Biochemist: A proline stands out at this site, the first of an adjacent pair in a target loop. The target is an acetyltransferase from Reinekea blandensis, annotated as a ribosomal protein N-acetylase, possibly just one domain: MTDSEKMTKNHAPTLCKLSTTDYPALFDFEQSNKNWFEQWVPPRPDSYQHYDSFCTQCDRLRAEMRDGRAGYFLGYLGDSLVGRFNLTTLQEGTADVGYRIGQAFTGRGLAFPFASLLVDEARTLGLKTLTASALKENIASSKTLQRLGFVQQNTVPEIVHINKKAMTLLAYQRSL

The starting design is a 65-residue minibinder: MSEEEFERILEYIAENGIKELQEEIVSHMDDDDAERLLEMMRESGDVSPEDIKEFGRYYRWALRT

This is the structural model for those sequences.
């Protein structure tokens, strides 16, 4: 194996299915990014606040994957956990896309390459349609979805509250 | 969550609507609790079908991203 091949593999974005060996790093990821995420999504429930209950929740996610109802992936750059990338509500060739990127990795253009890998996973599963939602006020998220080929749906926008502030939740869709 | 807690939440939603309460409700629920609340709203008849659908979309987006 050449030095170039080793360097390329070490720096390439990867998605890995959630496994039990990820739990300590994922728990630390959720704890360290809690305030960052809560700007744009509601807080995680109490089960995320303690390691034992967090592991039980992760076990349930892995069971959903075994049952073919979801895909839960972790994004890595080398050994660094960058974010969570999910296909949920797998039904009749459709899934919903969701992801979170840790604060230390924002602003680097990483959402697009990792979410592109998630779209590739959806193709491998034989899915035909992907849906997603994003806050209008979170411009980076909306731009990433558009770059991934999602089209904003012509539906009545939903008003939601994040930290008691009214925001607009937009719906997106793409074909595979 | 207990059955009594779910019933209090449902009564509160029926009286006040759900749209401004979504964040508070979801922050105290796991997936099972949220799905149970959705089922109770459908069964009660006290919450509009549109509000039930909007809460389901909000919940899935918020908890599964």
């Amino acid at each position: 194996m050449t030095d170039s091949e080793k360097m390329t593999k070490n720096h390439a974005p990867t998605l890995c299915k959630l496994s039990t060996t990820d739990y300590p790093a994922l728990f630390d990821f959720e704890q360290s990014n809690k305030n960052w995420f809560e700007q744009w999504v509601p807080p995680r429930p109490d089960s995320y606040q303690h390691y034992d209950s967090f592991c039980t929740q992760c076990d349930r996610l892995r069971a959903e994957m075994r049952d073919g109802r979801a895909g839960y992936f972790l994004g890595y750059l080398g050994d660094s956990l960058v974010g969570r990338f999910n296909l949920t509500t797998l039904q009749e060739g459709t899934a919903d896309v969701g992801y979170r990127i840790g604060q230390a990795f924002t602003g680097r253009g990483l959402a697009f390459p990792f979410a592109s890998l998630l779209v590739d996973e959806a193709r491998t599963l034989g899915l035909k349609t992907l849906t997603a939602s994003a806050l209008k006020e979170n411009i980076a998220s909306s731009k990433t979805l558009q770059r991934l080929g999602f089209v904003q749906q012509n539906t009545v926008p939903e008003i939601v509250h994040i930290n008691k502030k009214a925001m607009t939740l937009l719906a997106y869709q793409r074909s595979l | 969550m207990s059955e009594e807690e779910f019933e209090r939440i449902l009564e509160y939603i029926a009286e006040n609507g759900i749209k401004e309460l979504q964040e508070e409700i979801v922050s105290h629920m796991d997936d099972d609790d949220a799905e149970r609340l959705l089922e109770m709203m459908r069964e009660s008849g006290d919450v509009s079908p549109e509000d039930i659908k909007e809460f389901g979309r909000y919940y899935r987006w918020a908890l599964r991203t």

Structural biologist: That proline is target P42, and the binder's helices 2 and 4 both rest against it. Every structure and binding outcome here comes from computation, not experiment.

Biochemist: Rate D30->E + E54->K + L63->Y as a change to the starting binder.

Structural biologist: Beneficial, by prediction, so this becomes the running best. In the binder's loop, D30 pairs with target R60, whereas the longer E30 hydrogen-bonds to target D46 and S47. On helix 4, K54 removes a like-charge encounter with target E158, and Y63 keeps the backbone hydrogen bond to target R44. Charge relief plausibly helps, but no mutation is isolated.

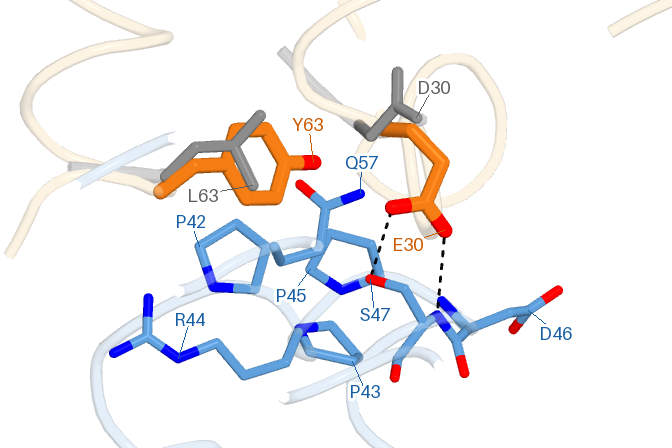
D30->E and L63->Y near target R44, P45, D46 and S47, with old side chains gray, new ones orange and target residues blue. Each close-up shows one of several predicted models, with close polar atoms joined by dashes; only those that persist from model to model count as bonds in the text.

Biochemist: Is A62->N bad news for binding?

Structural biologist: Yes, the prediction worsens, with no reliable pose. A62, on helix 4, sits against target P42 while its backbone hydrogen-bonds to target R100. A larger, polar side chain probably fits poorly there.

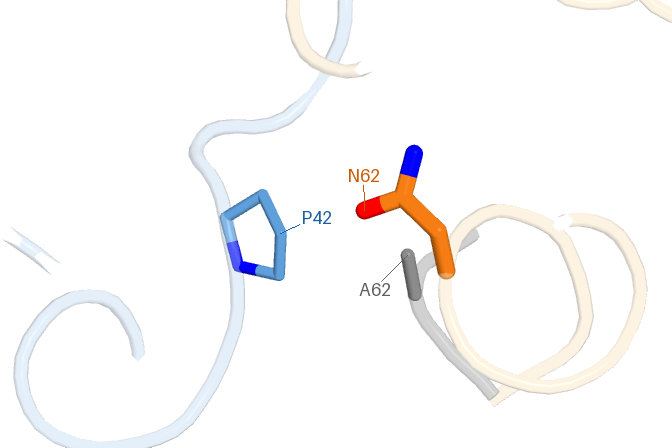
A62->N beside target P42.

Biochemist: How does binding shift, if at all, with H28->N + E30->Q + R60->Q?

Structural biologist: Predicted binding hardly shifts, and the running best stays. N28, on helix 2, loses the histidine's hydrogen bond to target D46, and Q30 only grazes the target loop. On helix 4, Q60 adds hydrogen bonds to target T88 and T89, so gains may offset losses.

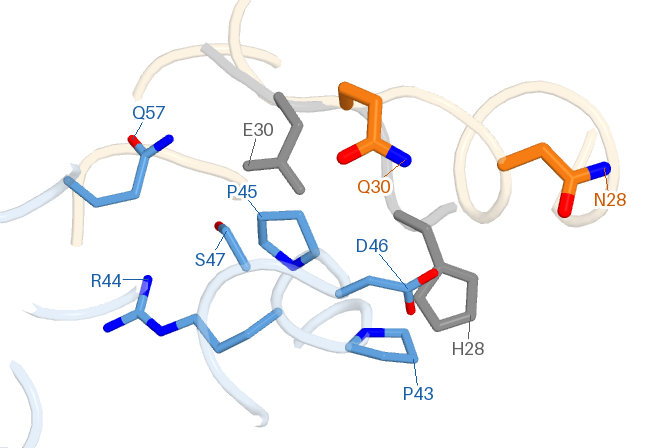
E30->Q and H28->N near target P45, D46 and S47.

Biochemist: Would R57->G be a gain or a loss?

Structural biologist: A predicted loss, without a dependable pose. Glycine removes the binder's salt bridge to target E158 and may also loosen helix 4.

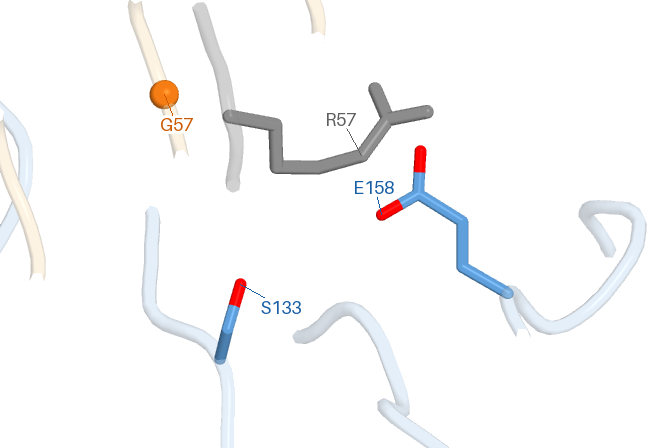
R57->G near target S133 and E158.

Biochemist: Rate D31->G + R57->E + R64->K.

Structural biologist: Harmful, most likely, and the model cannot place the binder confidently. All three original residues form salt bridges: D31, on helix 3, with target R60, R57 with target E158, and R64, on helix 4, with target E64. An acid facing target E158 is a plausible culprit, though the blame cannot be divided.

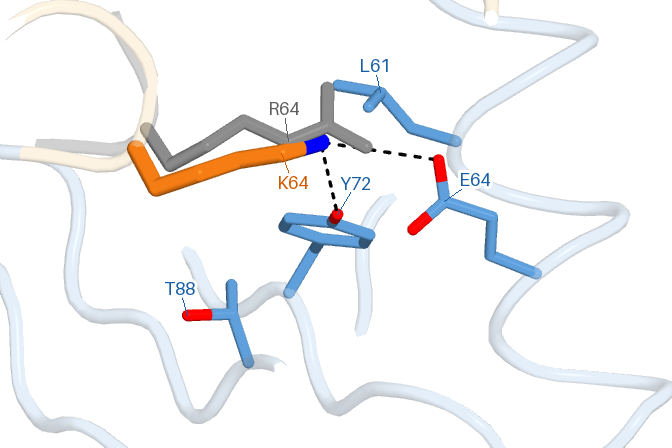
R64->K among target L61, E64, Y72 and T88.

Biochemist: Is Q22->Y bad news?

Structural biologist: No, it is predicted good news and is carried forward. The helix 2 glutamine lies against target H161; tyrosine instead packs on target V160 and hydrogen-bonds to target E158. A ring with a polar tip seems suited to a strand mixing greasy and charged side chains.

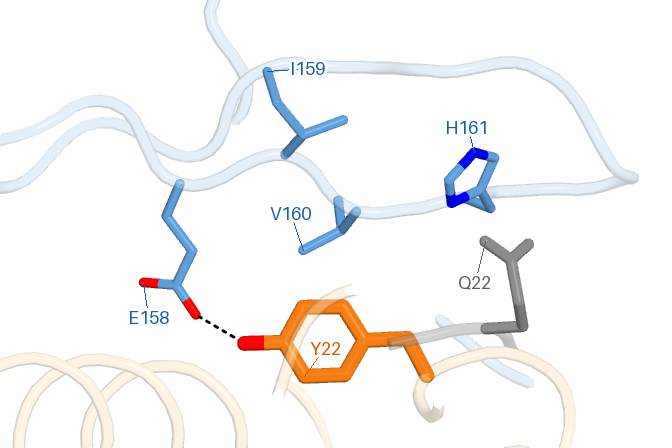
Q22->Y alongside target E158, V160 and H161.

Biochemist: Which way does binding move with Y22->F + E23->H + Y58->L?

Structural biologist: Downward, in the prediction. F22 lacks the hydroxyl and holds no lasting contact, although neighboring H23 touches target V160 and H161. On helix 4, L58 leaves target P42 and V160 for target E158, and binder R57 loses its salt bridge. Several of these changes could contribute.

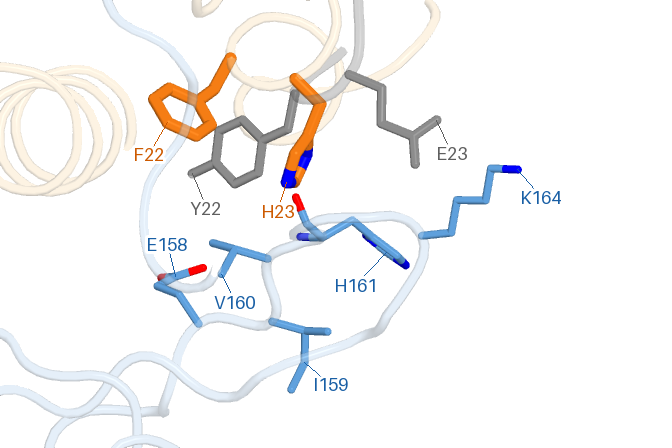
E23->H and Y22->F near target E158, V160 and H161.

Biochemist: Is E23->D + K54->R + Y58->W a gain or a loss?

Structural biologist: A large predicted loss. The shorter D23 scarcely reaches target H161, and W58 keeps target P42 but loses target V160. R54 lies against target E158 just as lysine does. Reduced reach and an oversized ring are both possible causes.

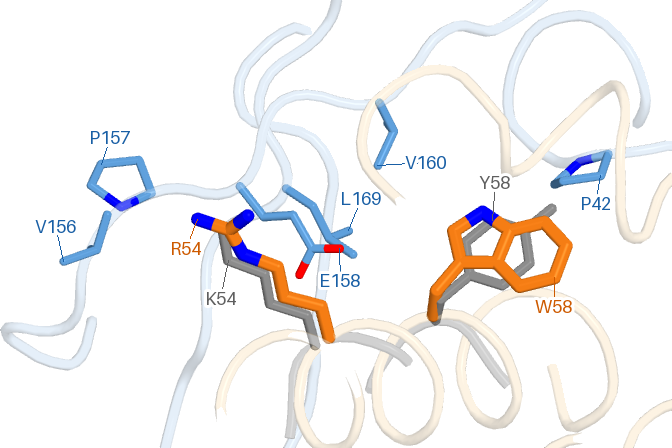
Y58->W and K54->R near target P42, E158 and V160.

Biochemist: How would you rate E35->K?

Structural biologist: Very harmful, according to the model, which finds no convincing pose. E35, on helix 3, forms a salt bridge with target R60, so lysine presumably turns attraction into repulsion.

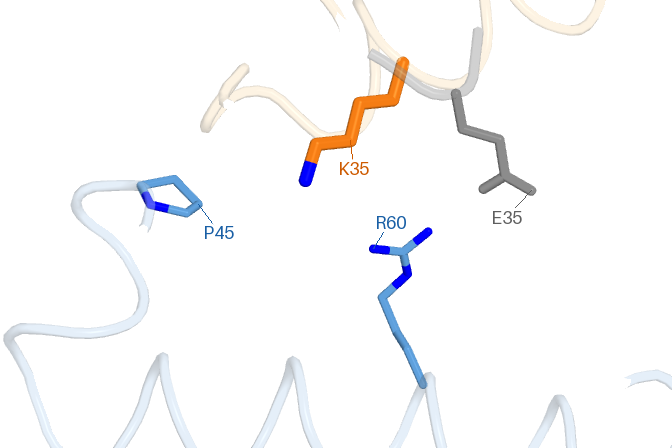
E35->K laid onto the earlier design's pose, near target P45 and R60.

Biochemist: Is K19->R + E23->D + Y63->I bad news?

Structural biologist: Yes, the predicted drop is large. Position 19, on helix 2, only brushes target I159 with either side chain. D23 again falls short of target H161, and I63 gives up tyrosine's packing on target P45. Rings stack well on proline, which may matter, but aspartate is also a suspect.

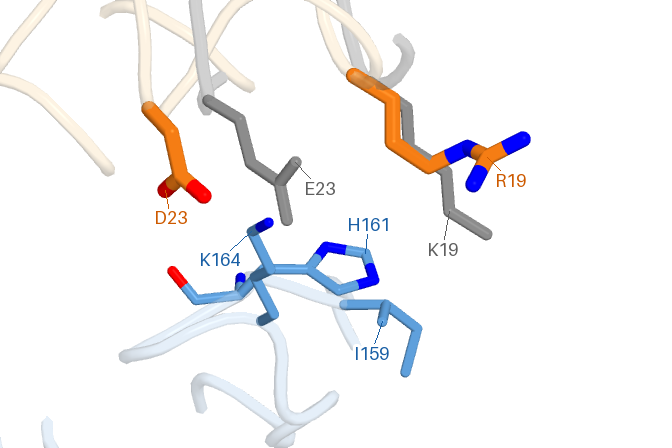
E23->D and K19->R near target I159, H161 and K164.

Biochemist: How does binding shift with Y58->F alone?

Structural biologist: Sharply downward, by prediction. The ring keeps target V160 but loses target P42, and binder R64 stops packing on target L61 and Y72. The tyrosine has no hydrogen bond in this pose, so its hydroxyl may influence how helix 4 sits in this particular design.

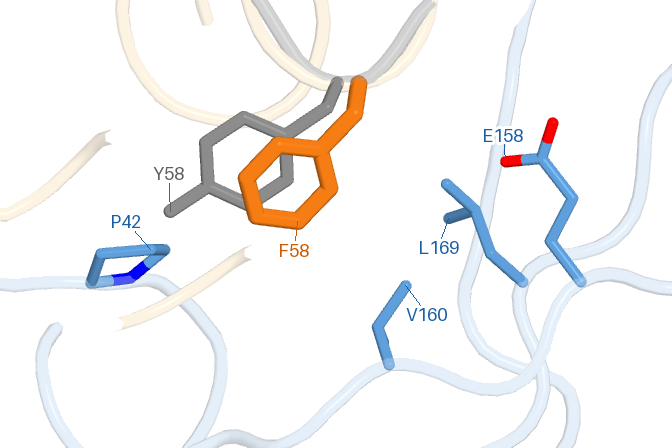
Y58->F near target P42, V160 and L169.

Biochemist: Would F55->T be a gain or a loss?

Structural biologist: A large computed loss, with no trustworthy pose. F55, on helix 4, hardly meets target E158, so contacts do not explain it. The ring may support the binder's own fold.

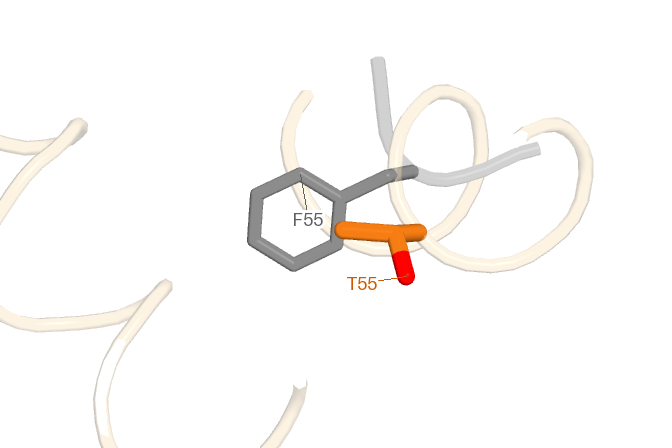
F55->T, with no target residue close enough to be drawn.

Biochemist: Rate Y22->R + Y58->F + T65->S.

Structural biologist: Harmful, most likely. R22 trades target E158 and V160 for target H161, while F58 this time retains both target P42 and V160. At the binder's tip, S65 keeps the backbone hydrogen bonds to target R44 and R100 but loses threonine's side-chain bond to the latter. Either polar loss could matter.

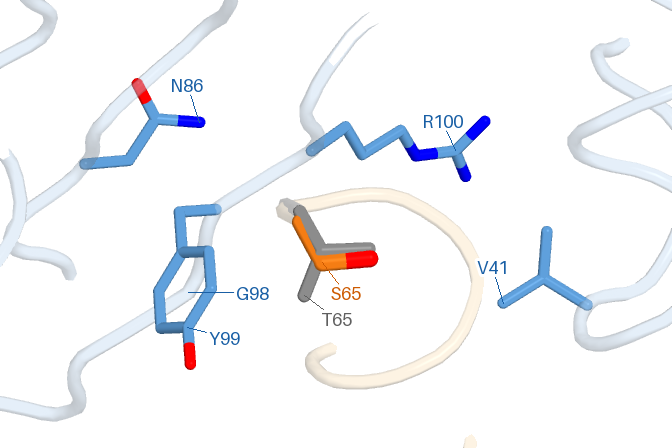
T65->S near target N86, G98 and R100.

Biochemist: Is R64->M bad news?

Structural biologist: Yes, predicted binding weakens. Methionine still packs on target Y72 and T88, but loses target L61, the salt bridge to target E64 and the hydrogen bond to target Y72. It apparently gives up polar contacts without adding enough packing.

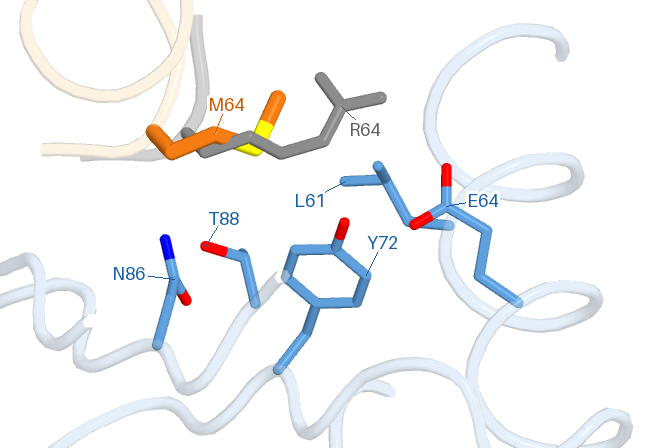
R64->M among target L61, E64, Y72 and T88.

Biochemist: What shift, if any, comes with S27->R?

Structural biologist: An upward one in the prediction, making a new running best. The helix 2 serine skims target P43; arginine packs on it, hydrogen-bonds to the backbone of target R44 and makes a backbone-to-backbone bond with target D46. The pose moves, and binder Y22 leaves target E158 for the two prolines. Arginine's reach seems to suit the loop's exposed backbone.

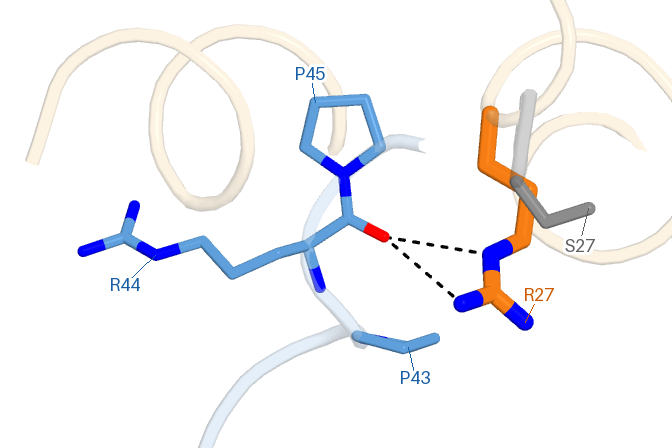
S27->R near target P43, R44 and P45, with the old binder laid onto the new pose.

Biochemist: Is E23->S + Y58->M + R64->E a gain or a loss?

Structural biologist: A large predicted loss, with no secure pose. In the running best, E23 packs on target P43, Y58 covers target P42 and V160 and hydrogen-bonds to the backbone of target H161, and R64 pairs with target E64. The variant shortens the first, removes the ring and sets acid against acid, any of which could hurt.

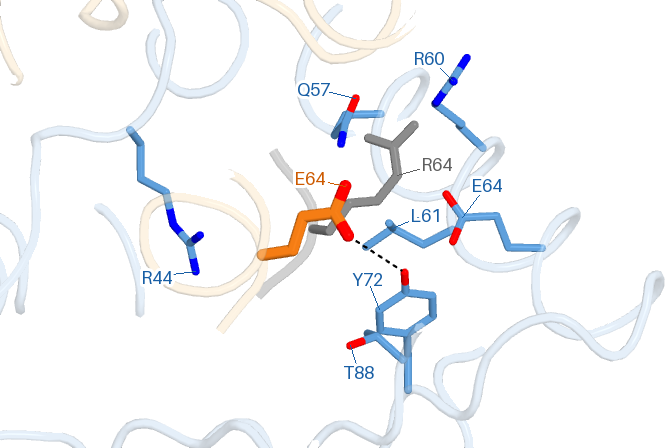
R64->E near target R60, L61, E64 and Y72.

Biochemist: Your rating for D32->Q + Y58->M + Y63->L?

Structural biologist: Very harmful, most likely, and again the placement is uncertain. Q32, on helix 3, lacks the charge that pairs aspartate with target R60. The other mutations remove rings from target P42 and P45, so both charge and packing may suffer.

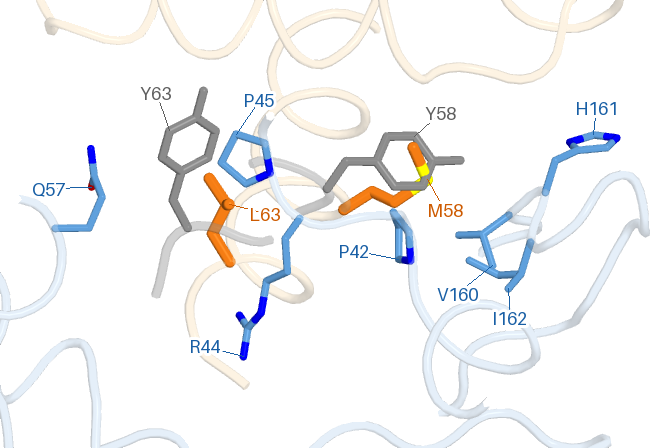
Y58->M and Y63->L near target P42, P45, Q57 and V160.

Biochemist: Is K19->E + Y58->F + R64->F bad news?

Structural biologist: No, the model calls it good news, and all three are kept. E19 still packs on target H161 and adds a hydrogen bond to its backbone. F58 holds target P42 and exchanges target V160 for I162. F64 gives up a salt bridge but escapes the like charge of target R60, packing on that residue and target L61, E64 and Y72. Binder R60 now pairs with target E64. Since Y58->F alone fares badly earlier, its effect probably depends on the pose or its partners.

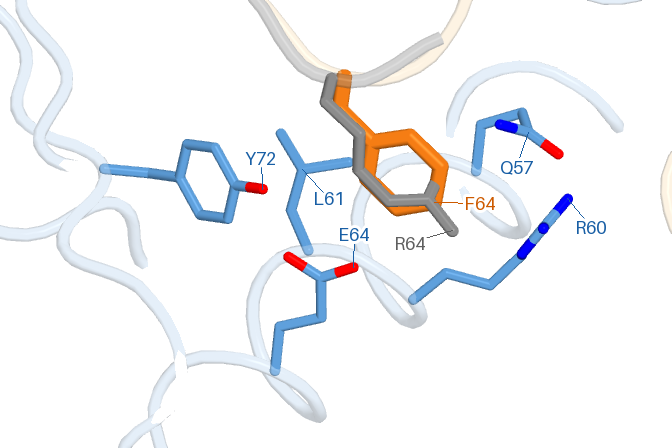
R64->F among target R60, L61, E64 and Y72.

Biochemist: Which design comes out best overall?

Structural biologist: That last variant, with a confidently modelled interface and predicted binding far better than at the start. It carries K19->E + Q22->Y + S27->R + D30->E + E54->K + Y58->F + L63->Y + R64->F: MSEEEFERILEYIAENGIEELYEEIVRHMEDDDAERLLEMMRESGDVSPEDIKKFGRFYRWAYFT

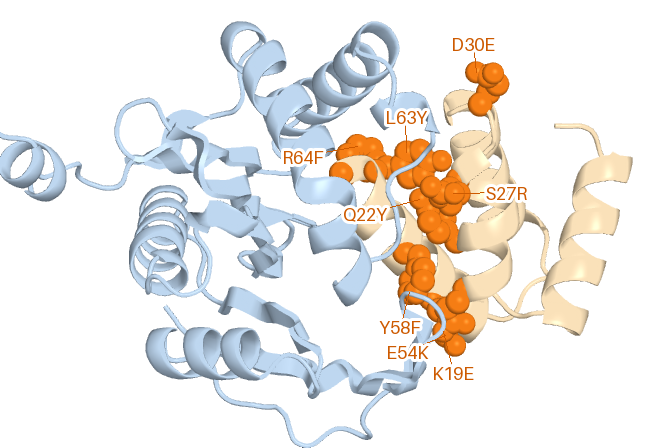
The whole final complex, target pale blue and binder pale orange, with side chains that differ from the start as orange spheres.

Biochemist: So what does this target want from a binder?

Structural biologist: The predictions favor covering target P42, P43 and P45 with rings, here binder Y22, F58, W61 and Y63, while R27 reaches the loop's backbone. They also favor complementary charges: binder R57 opposite target E158, E35 opposite target R60, and helix 2 glutamates near target K164. The end of helix 4 hydrogen-bonds through its backbone to target R44 and R100, and small alanine suits binder position 62. At binder position 64, arginine's polar contacts or phenylalanine's broad packing both appear workable, though phenylalanine appears only with other mutations.

The predictions disfavor reversing the charge at binder position 35, removing R57 and replacing F55 with threonine. Variants that shorten binder E23, or put leucine, methionine or tryptophan at position 58, also fare poorly, although none isolates those mutations.